Nanobody design against a Paenibacillus HTH LytTR-type domain-containing protein

Starting nanobody: EVQLVESGGGLVQAGESLRLSCAASGSISDFNWVGWYRQPPGKQREGVAAIILGEILDYAESVKGRFAISKANAKNTVYLQMNSLRPEDTAVYYCKVSNLSTSYWGQGTQVTVSS

Target: MLQVSSAAPSRNVYEEFNPKLDAYYFKIGDYGLISFHGRNYTIKKRMSSADKAKLLSDSSFYRLTSNFYVNLDKITHIENQALYFKDKISGDKCIPVSRRTQEQIRRLLIKMNHIAI

Predicted structure:
């Protein structure tokens, strides 16, 4: 009987949370408490100034307001002034935005996905 | 992980048409970019056509008006209709789906256009 070793295991979100890979959006609350909203869960973390700066410098996150950031990598389409997300199960299925914000995000994602010659 | 398998390539004469298909093992609606690249002989891979955010069509200038991209989400399949083929369209054609940080590529299908 032969047993084959598996490849390195997949990341477990409950053991290791990575905002860039796991969060659909986050909100900055009182006293620096950050609420990360995932596919079917919410994780709250208080972050040091250094960790927060690292988070906010990541180009994956677009600032909707001073306290509300959306993960561009999780937006699958934009329709009727709302952002829609990949396989989101709980919480808000879409985020309403202004017409101006809708067009700014559209332009950004088109530019980032544009076919280069 | 998503696997992509292209089909429909082959040898054709200039002016003829081909339709490429790309079958995905998972949901293509999960990606904000789905499309086609090609690699001509001895050249770097270049973009051909894409569907962005599920609805915005983008084409390389050299194929505008001749090629049409489409998809069938229910079949997890992306298509490339290639009309009025020219010898310079000769390349290996690759299907790609992506988000900003994650992408998957097919193995490629050869298209050869003779004069």
């Amino acid at each position: 009987m032969l047993q084959v070793s598996s490849a390195a295991p997949s990341r477990n979100v409950y053991e290791e949370f990575n905002p860039k890979l796991d969060a659909y959006y986050f909100k900055i609350g009182d006293y620096g408490l950050i609420s990360f909203h995932g596919r079917n869960y919410t994780i709250k973390k208080r972050m040091s100034s250094a960790d927060k700066a690292k988070l906010l410098s990541d180009s994956s996150f677009y600032r909707l307001t001073s306290n509300f950031y959306v993960n561009l990598d999780k937006i699958t389409h934009i329709e009727n002034q709302a952002l829609y997300f990949k396989d989101k199960i709980s919480g808000d299925k879409c985020i309403p935005v202004s017409r101006r914000t809708q067009e700014q995000i559209r332009r950004l994602l088109i530019k980032m996905n544009h076919i280069a010659i | 992980e998503v696997q992509l398998v292209e089909s429909g390539g082959g040898l054709v004469q200039a002016g003829e048409s081909l339709r490429l298909s790309c079958a995905a093992s998972g949901s293509i609606s999960d990606f904000n970019w789905v499309g086609w690249y090609r690699q001509p002989p001895g050249k770097q891979r270049e973009g051909v056509a894409a569907i962005i955010l599920g609805e915005i069509l983008d084409y390389a200038e050299s194929v505008k008006g001749r090629f049409a991209i489409s998809k069938a989400n229910a079949k997890n399949t992306v298509y490339l209709q290639m009309n009025s083929l020219r010898p310079e369209d000769t390349a290996v054609y690759y299907c790609k789906v992506s988000n900003l940080s994650t992408s998957y590529w097919g193995q490629g299908t050869q298209v050869t256009v003779s004069s």

The nanobody sits with CDR1 against target Ile75, Thr76, Lys86 and Asn113, CDR2 along the helix carrying target Arg106, Leu109 and Ile110, and CDR3 beside target Leu72, Asp73 and Met112. All structures and binding changes here are computed, not measured. Numbering is sequential along each chain, and every mutation is made in the incumbent, the best nanobody so far.

Do F31Y, N32A, D58E and N99T sacrifice predicted binding strength? Asn32 hydrogen-bonds to target Ile75 and Asp58 to target His114 and Ile115; Phe31 and Asn99 contribute little contact.

Prediction: No, strength improves greatly, and this becomes the incumbent. The pose shifts: Glu58 forms a salt bridge with target Arg106, Thr99 bonds to target Asp73, and framework Tyr37 bonds to target Asn113's backbone. The small Ala32 may permit this reseating, though no mutation is isolated.

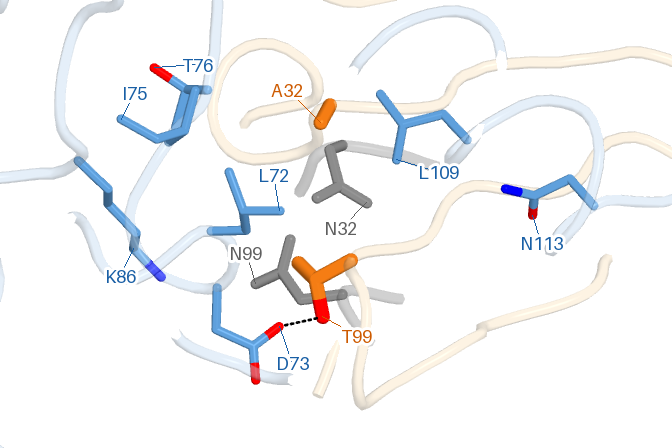
N32A and N99T near target Asp73, Ile75 and Thr76, with old side chains gray, new ones orange and target residues blue. Only one of the repeated predictions is pictured each time, with dashes for its possible hydrogen bonds; the text goes by what most predictions agree on, which may be fewer bonds.

In what direction, if any, would Y31F, L53F, G54A and L100I move binding? Leu53 lies against target His77, Ile78 and Leu109, and Leu100 against target Leu72 and Met112; Tyr31 and Gly54 graze the surface.

Prediction: Sharply downward. Phe53 and Ile100 reach more target residues, but Phe53 lacks leucine's backbone bond to target Ile78 and Glu58 loses its salt bridge. Wider contact may conceal a poorer fit.

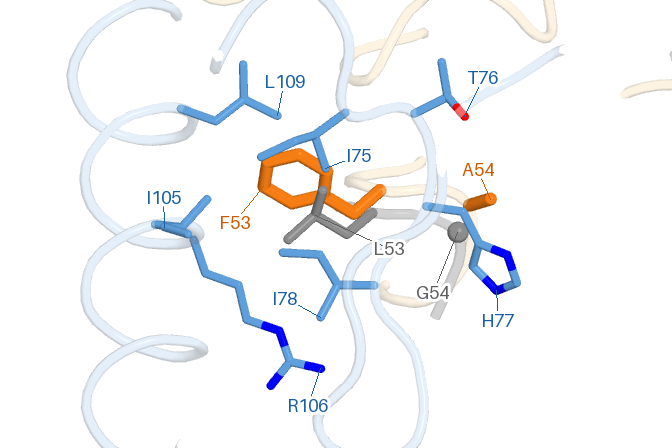
L53F and G54A near target His77, Ile78 and Leu109.

Does the D30Q, A32P, K96R, T99A design retain less predicted affinity than the incumbent? Asp30 pairs with target Lys86, Lys96 bonds to target Asn113 and Thr99 to target Asp73; Ala32 makes only light contact.

Prediction: Yes, far less, with no reliable pose. Removing polar partners or stiffening CDR1 with proline could be responsible.

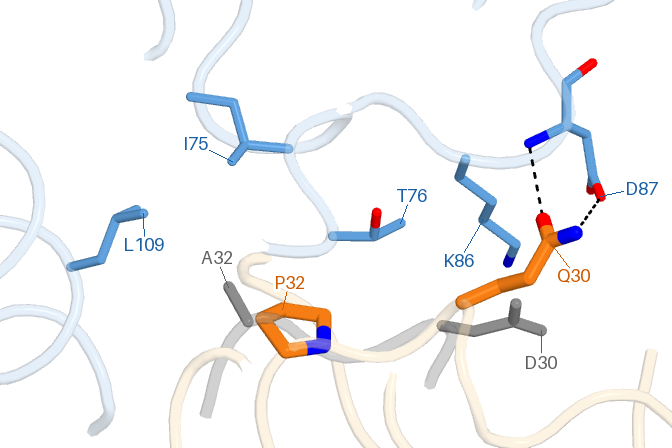
D30Q and A32P near target Thr76, Lys86 and Leu109.

Briefly: A32F, W33P, E58K, L100I and binding? Ala32 brushes target Leu109, Trp33 covers target Leu109, Ile110, Asn113 and Ile115, Glu58 pairs with target Arg106, and Leu100 meets target Leu72.

Prediction: They impair it severely, leaving placement uncertain. Phe32 may be too bulky, and proline removes a broad aromatic surface.

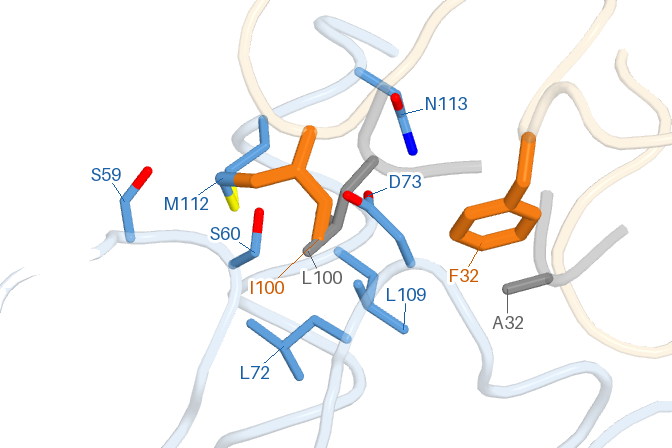
L100I and A32F near target Leu72, Leu109 and Met112.

Determine whether the I52V, L53N, E55D, S101F design retains, exceeds or falls short of the incumbent's predicted binding. Ile52 and Leu53 both contact target Leu109, Glu55 skims target Ile78, and Ser101 bonds to target Asp73.

Prediction: It falls far short, without a dependable pose. Smaller or polar CDR2 side chains plausibly cover the hydrophobic patch less well.

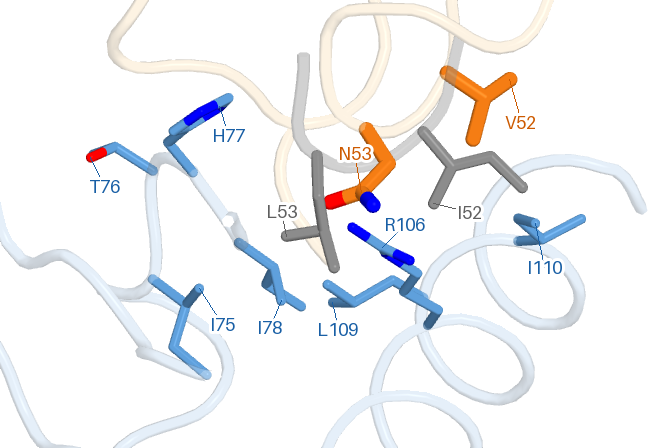
L53N and I52V near target Ile78, Leu109 and Ile110.

Is predicted binding lost with D30R, A32F, W33Y and L100I? Asp30 pairs with target Lys86, Ala32 and Trp33 border target Leu109, and Leu100 rests on target Leu72 and Met112.

Prediction: Yes, it declines steeply, and no convincing complex emerges. A32F and L100I again accompany a collapse, casting suspicion on both.

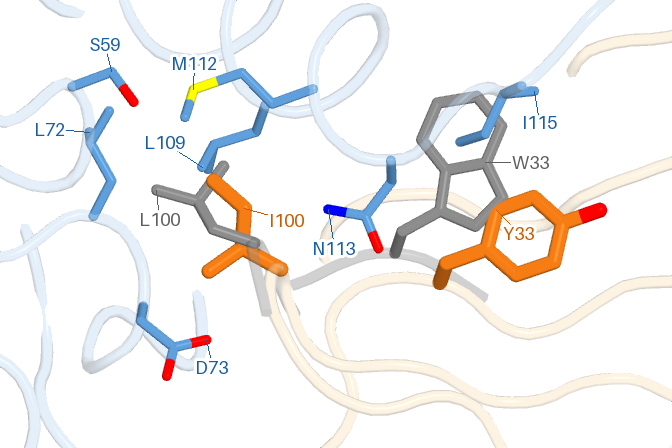
L100I and W33Y near target Leu72, Met112 and Asn113.

Do D30R, W33Y, E58K and S101R sacrifice predicted strength? Asp30 and Glu58 form salt bridges with target Lys86 and Arg106, Trp33 lies on the helix, and Ser101 bonds to target Asp73.

Prediction: No, strength is roughly preserved, and the incumbent stays. In a shifted pose, Arg30 pairs with target Asp87, Arg101 bonds to target Ser59, and Tyr33 keeps most of tryptophan's contacts. New partners apparently offset lost ones, which points further toward A32F or L100I in the preceding design.

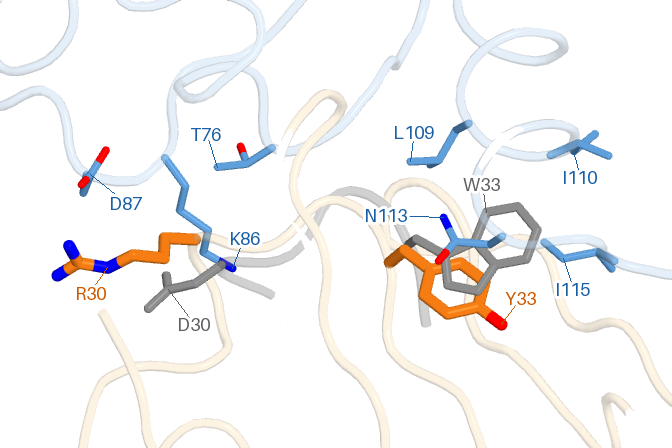
W33Y and D30R near target Lys86, Asp87 and Asn113.

Which way, if any, would W33F and L100F move binding? Trp33 spans target Leu109, Ile110, Asn113 and Ile115; Leu100 contacts target Leu72 and Met112.

Prediction: Upward, making this the incumbent. Phe33 keeps target Asn113 and Ile115, while Phe100 adds target Ile105, Leu108 and Leu109 and retains the backbone bond to target Asp73. The ring probably fills this hydrophobic hollow better, although the two mutations are not separated.

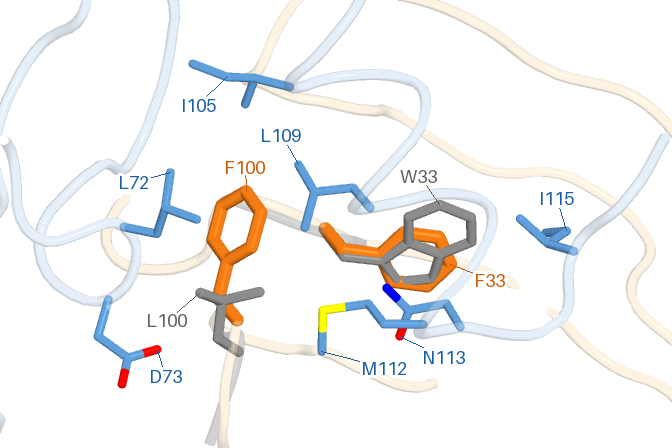
L100F and W33F near target Leu72, Ile105, Leu109 and Asn113.

Does the D30S, S98N design retain less predicted affinity than the incumbent? Asp30 rests against target Lys86, and Ser98 hydrogen-bonds to target Asn113.

Prediction: Yes, it retains less. Ser30 still meets the lysine, but Asn98 only grazes its neighbors. The lost hydrogen bond or negative charge may explain the decline.

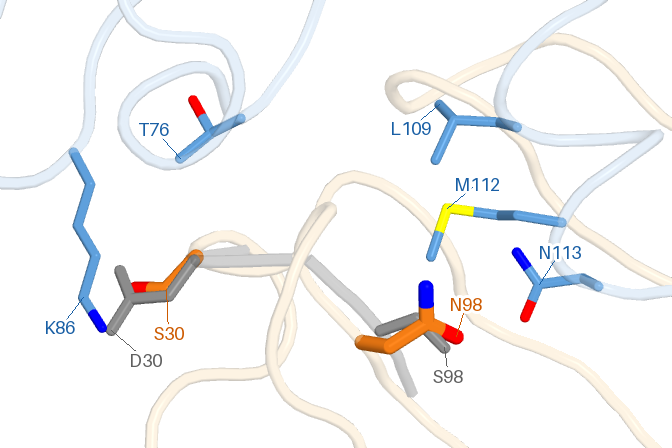
D30S and S98N near target Lys86 and Asn113.

Briefly: S29R, L53Q, Y59Q, F100Y and binding? Ser29 and Tyr59 are peripheral, while Leu53 and Phe100 both press on target Ile105 and Leu109.

Prediction: They impair it greatly. The pose moves, Gln53 trades packing for hydrogen bonds, and Tyr100 leaves target Leu72 and Met112 for the strand around target His77. Polar groups seem poorly suited to these hydrophobic sites.

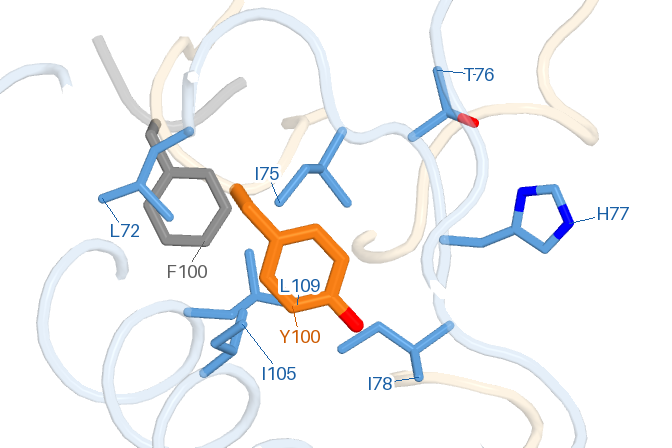
F100Y near target Leu72, His77, Ile78 and Leu109.

Determine whether the L53I, F100H design retains, exceeds or falls short of the incumbent's predicted binding. Leu53 bonds to target Ile78's backbone, and Phe100 fills the hollow between target Leu72 and Leu109.

Prediction: It falls far short. The pose shifts and Ile53 lacks that bond. His100 gains a bond to target Asp73 but loses target Ile105, Leu108 and Leu109, probably a poor exchange.

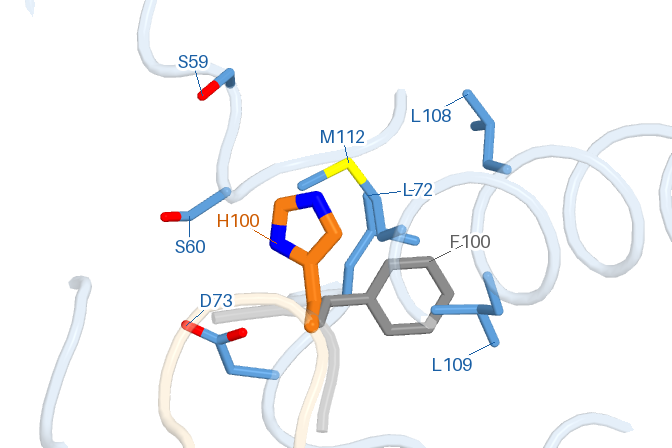
F100H near target Leu72, Asp73, Leu108 and Leu109.

Is predicted binding lost with A50M and L53F? Ala50 just reaches target Ile115; Leu53 sits among target His77, Ile78, Ile105 and Leu109.

Prediction: Yes, it declines sharply. Both replacements touch more residues, yet the backbone bond to target Ile78 disappears again, Phe33 loses target Ile115, and Phe100 loses target Ile105. The added bulk may displace useful neighbors.

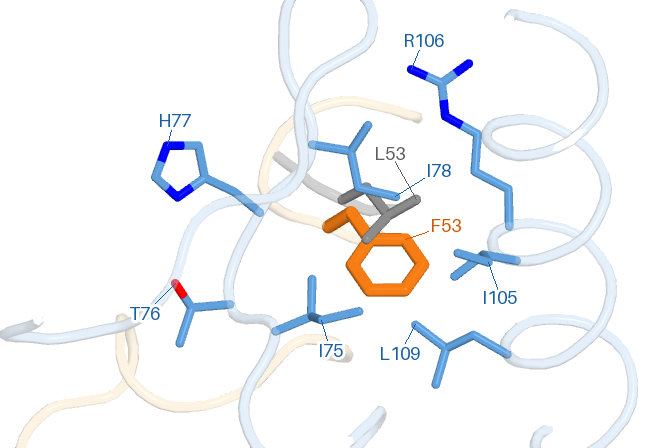
L53F near target His77, Ile78, Ile105 and Arg106.

Do S29L, Y31D, I56E and Y59F sacrifice predicted strength? Ile56 leans on target Arg106; the other three hardly meet the target.

Prediction: Yes, heavily, and the pose is unresolved. Glutamate might seem to suit a nearby arginine, and the contacts do not explain the loss.

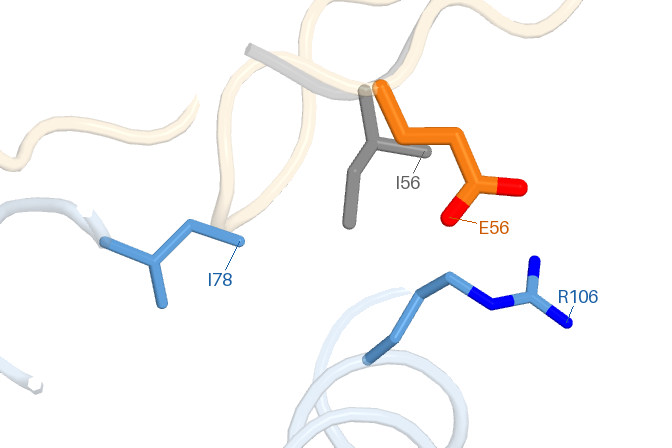
I56E near target Ile78 and Arg106, overlaid on the incumbent's pose.

In what direction, if any, would F33W, E58F, T99D and S101A move binding? Phe33 contacts target Asn113 and Ile115, Glu58 pairs with target Arg106, Thr99 brushes target Asp73, and Ser101 bonds to it.

Prediction: Far downward, with no trustworthy pose. Two polar side-chain interactions become impossible, and Asp99 could repel target Asp73.

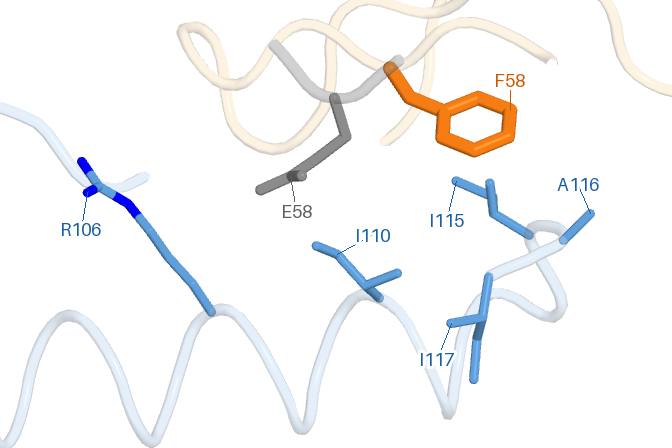
E58F near target Arg106, Ile110 and Ile115.

Does the Y59V, S101N design retain less predicted affinity than the incumbent? Tyr59 skims target Ile117, and Ser101 bonds to target Asp73 through backbone and side chain.

Prediction: No, about the same, so the incumbent stays. Val59 meets target Ile115, Asn101 keeps the backbone bond, and Glu55 replaces Glu58 as target Arg106's partner. These substitutes appear sufficient.

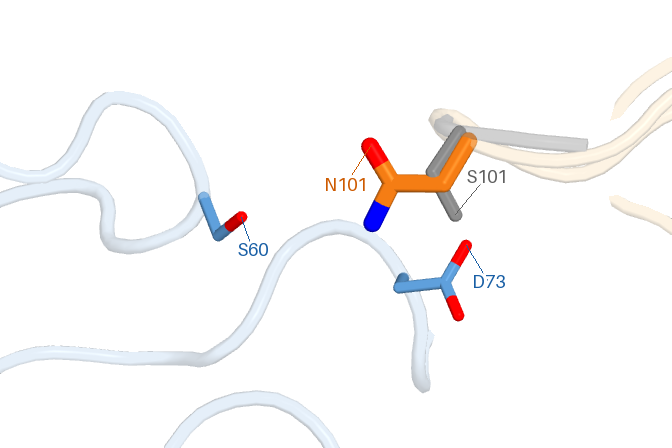
S101N near target Ser60 and Asp73.

Briefly: L53M, G54S, K96T, S101Y and binding? Leu53 contacts target Ile78 and Leu109, Gly54 grazes target His77, and Lys96 and Ser101 bond to target Asn113 and Asp73 respectively.

Prediction: They impair it greatly, and no pose is credible. Disturbing several anchors together may be the cause.

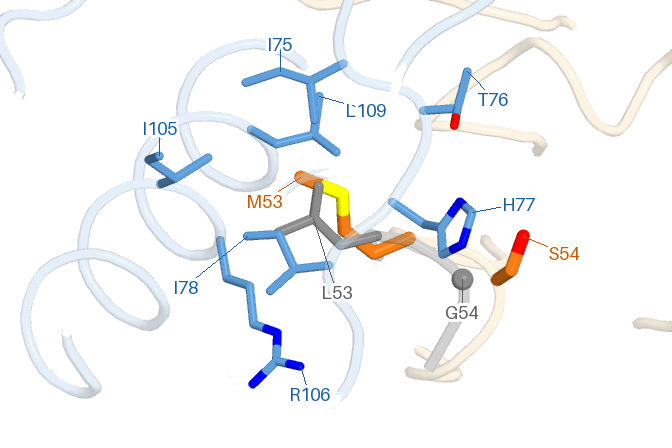
L53M and G54S near target His77, Ile78 and Leu109.

The best design carries F31Y, N32A, W33F, D58E, N99T and L100F. Its modelled interface is confident and its predicted binding far exceeds the start's.

Final nanobody: EVQLVESGGGLVQAGESLRLSCAASGSISDYAFVGWYRQPPGKQREGVAAIILGEILEYAESVKGRFAISKANAKNTVYLQMNSLRPEDTAVYYCKVSTFSTSYWGQGTQVTVSS

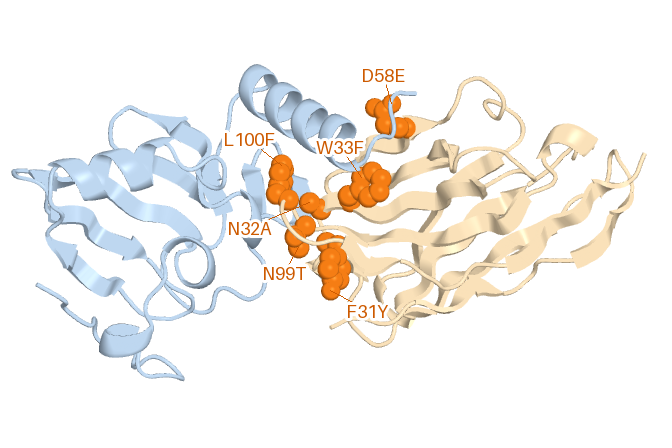
The final complex, with target pale blue, nanobody pale orange and side chains that differ from the start as orange spheres.

The predictions favor close hydrophobic packing around target Ile105 and Leu109, supplied by nanobody Phe100 and Leu53, with backbone bonds to target Asp73 and Ile78 respectively. They favor a small residue at nanobody position 32, an aromatic at 33, and Ile52 against the helix. Around this core, nanobody Tyr37, Lys96 and Ser98 bond to target Asn113, and a glutamate at 58 or 55 pairs with target Arg106. Positions 59 and 101 tolerate some change.

They argue against replacing Leu53, adding bulk at 32, putting proline in CDR1, or using a polar ring or isoleucine at 100, although each of these appears only alongside other mutations.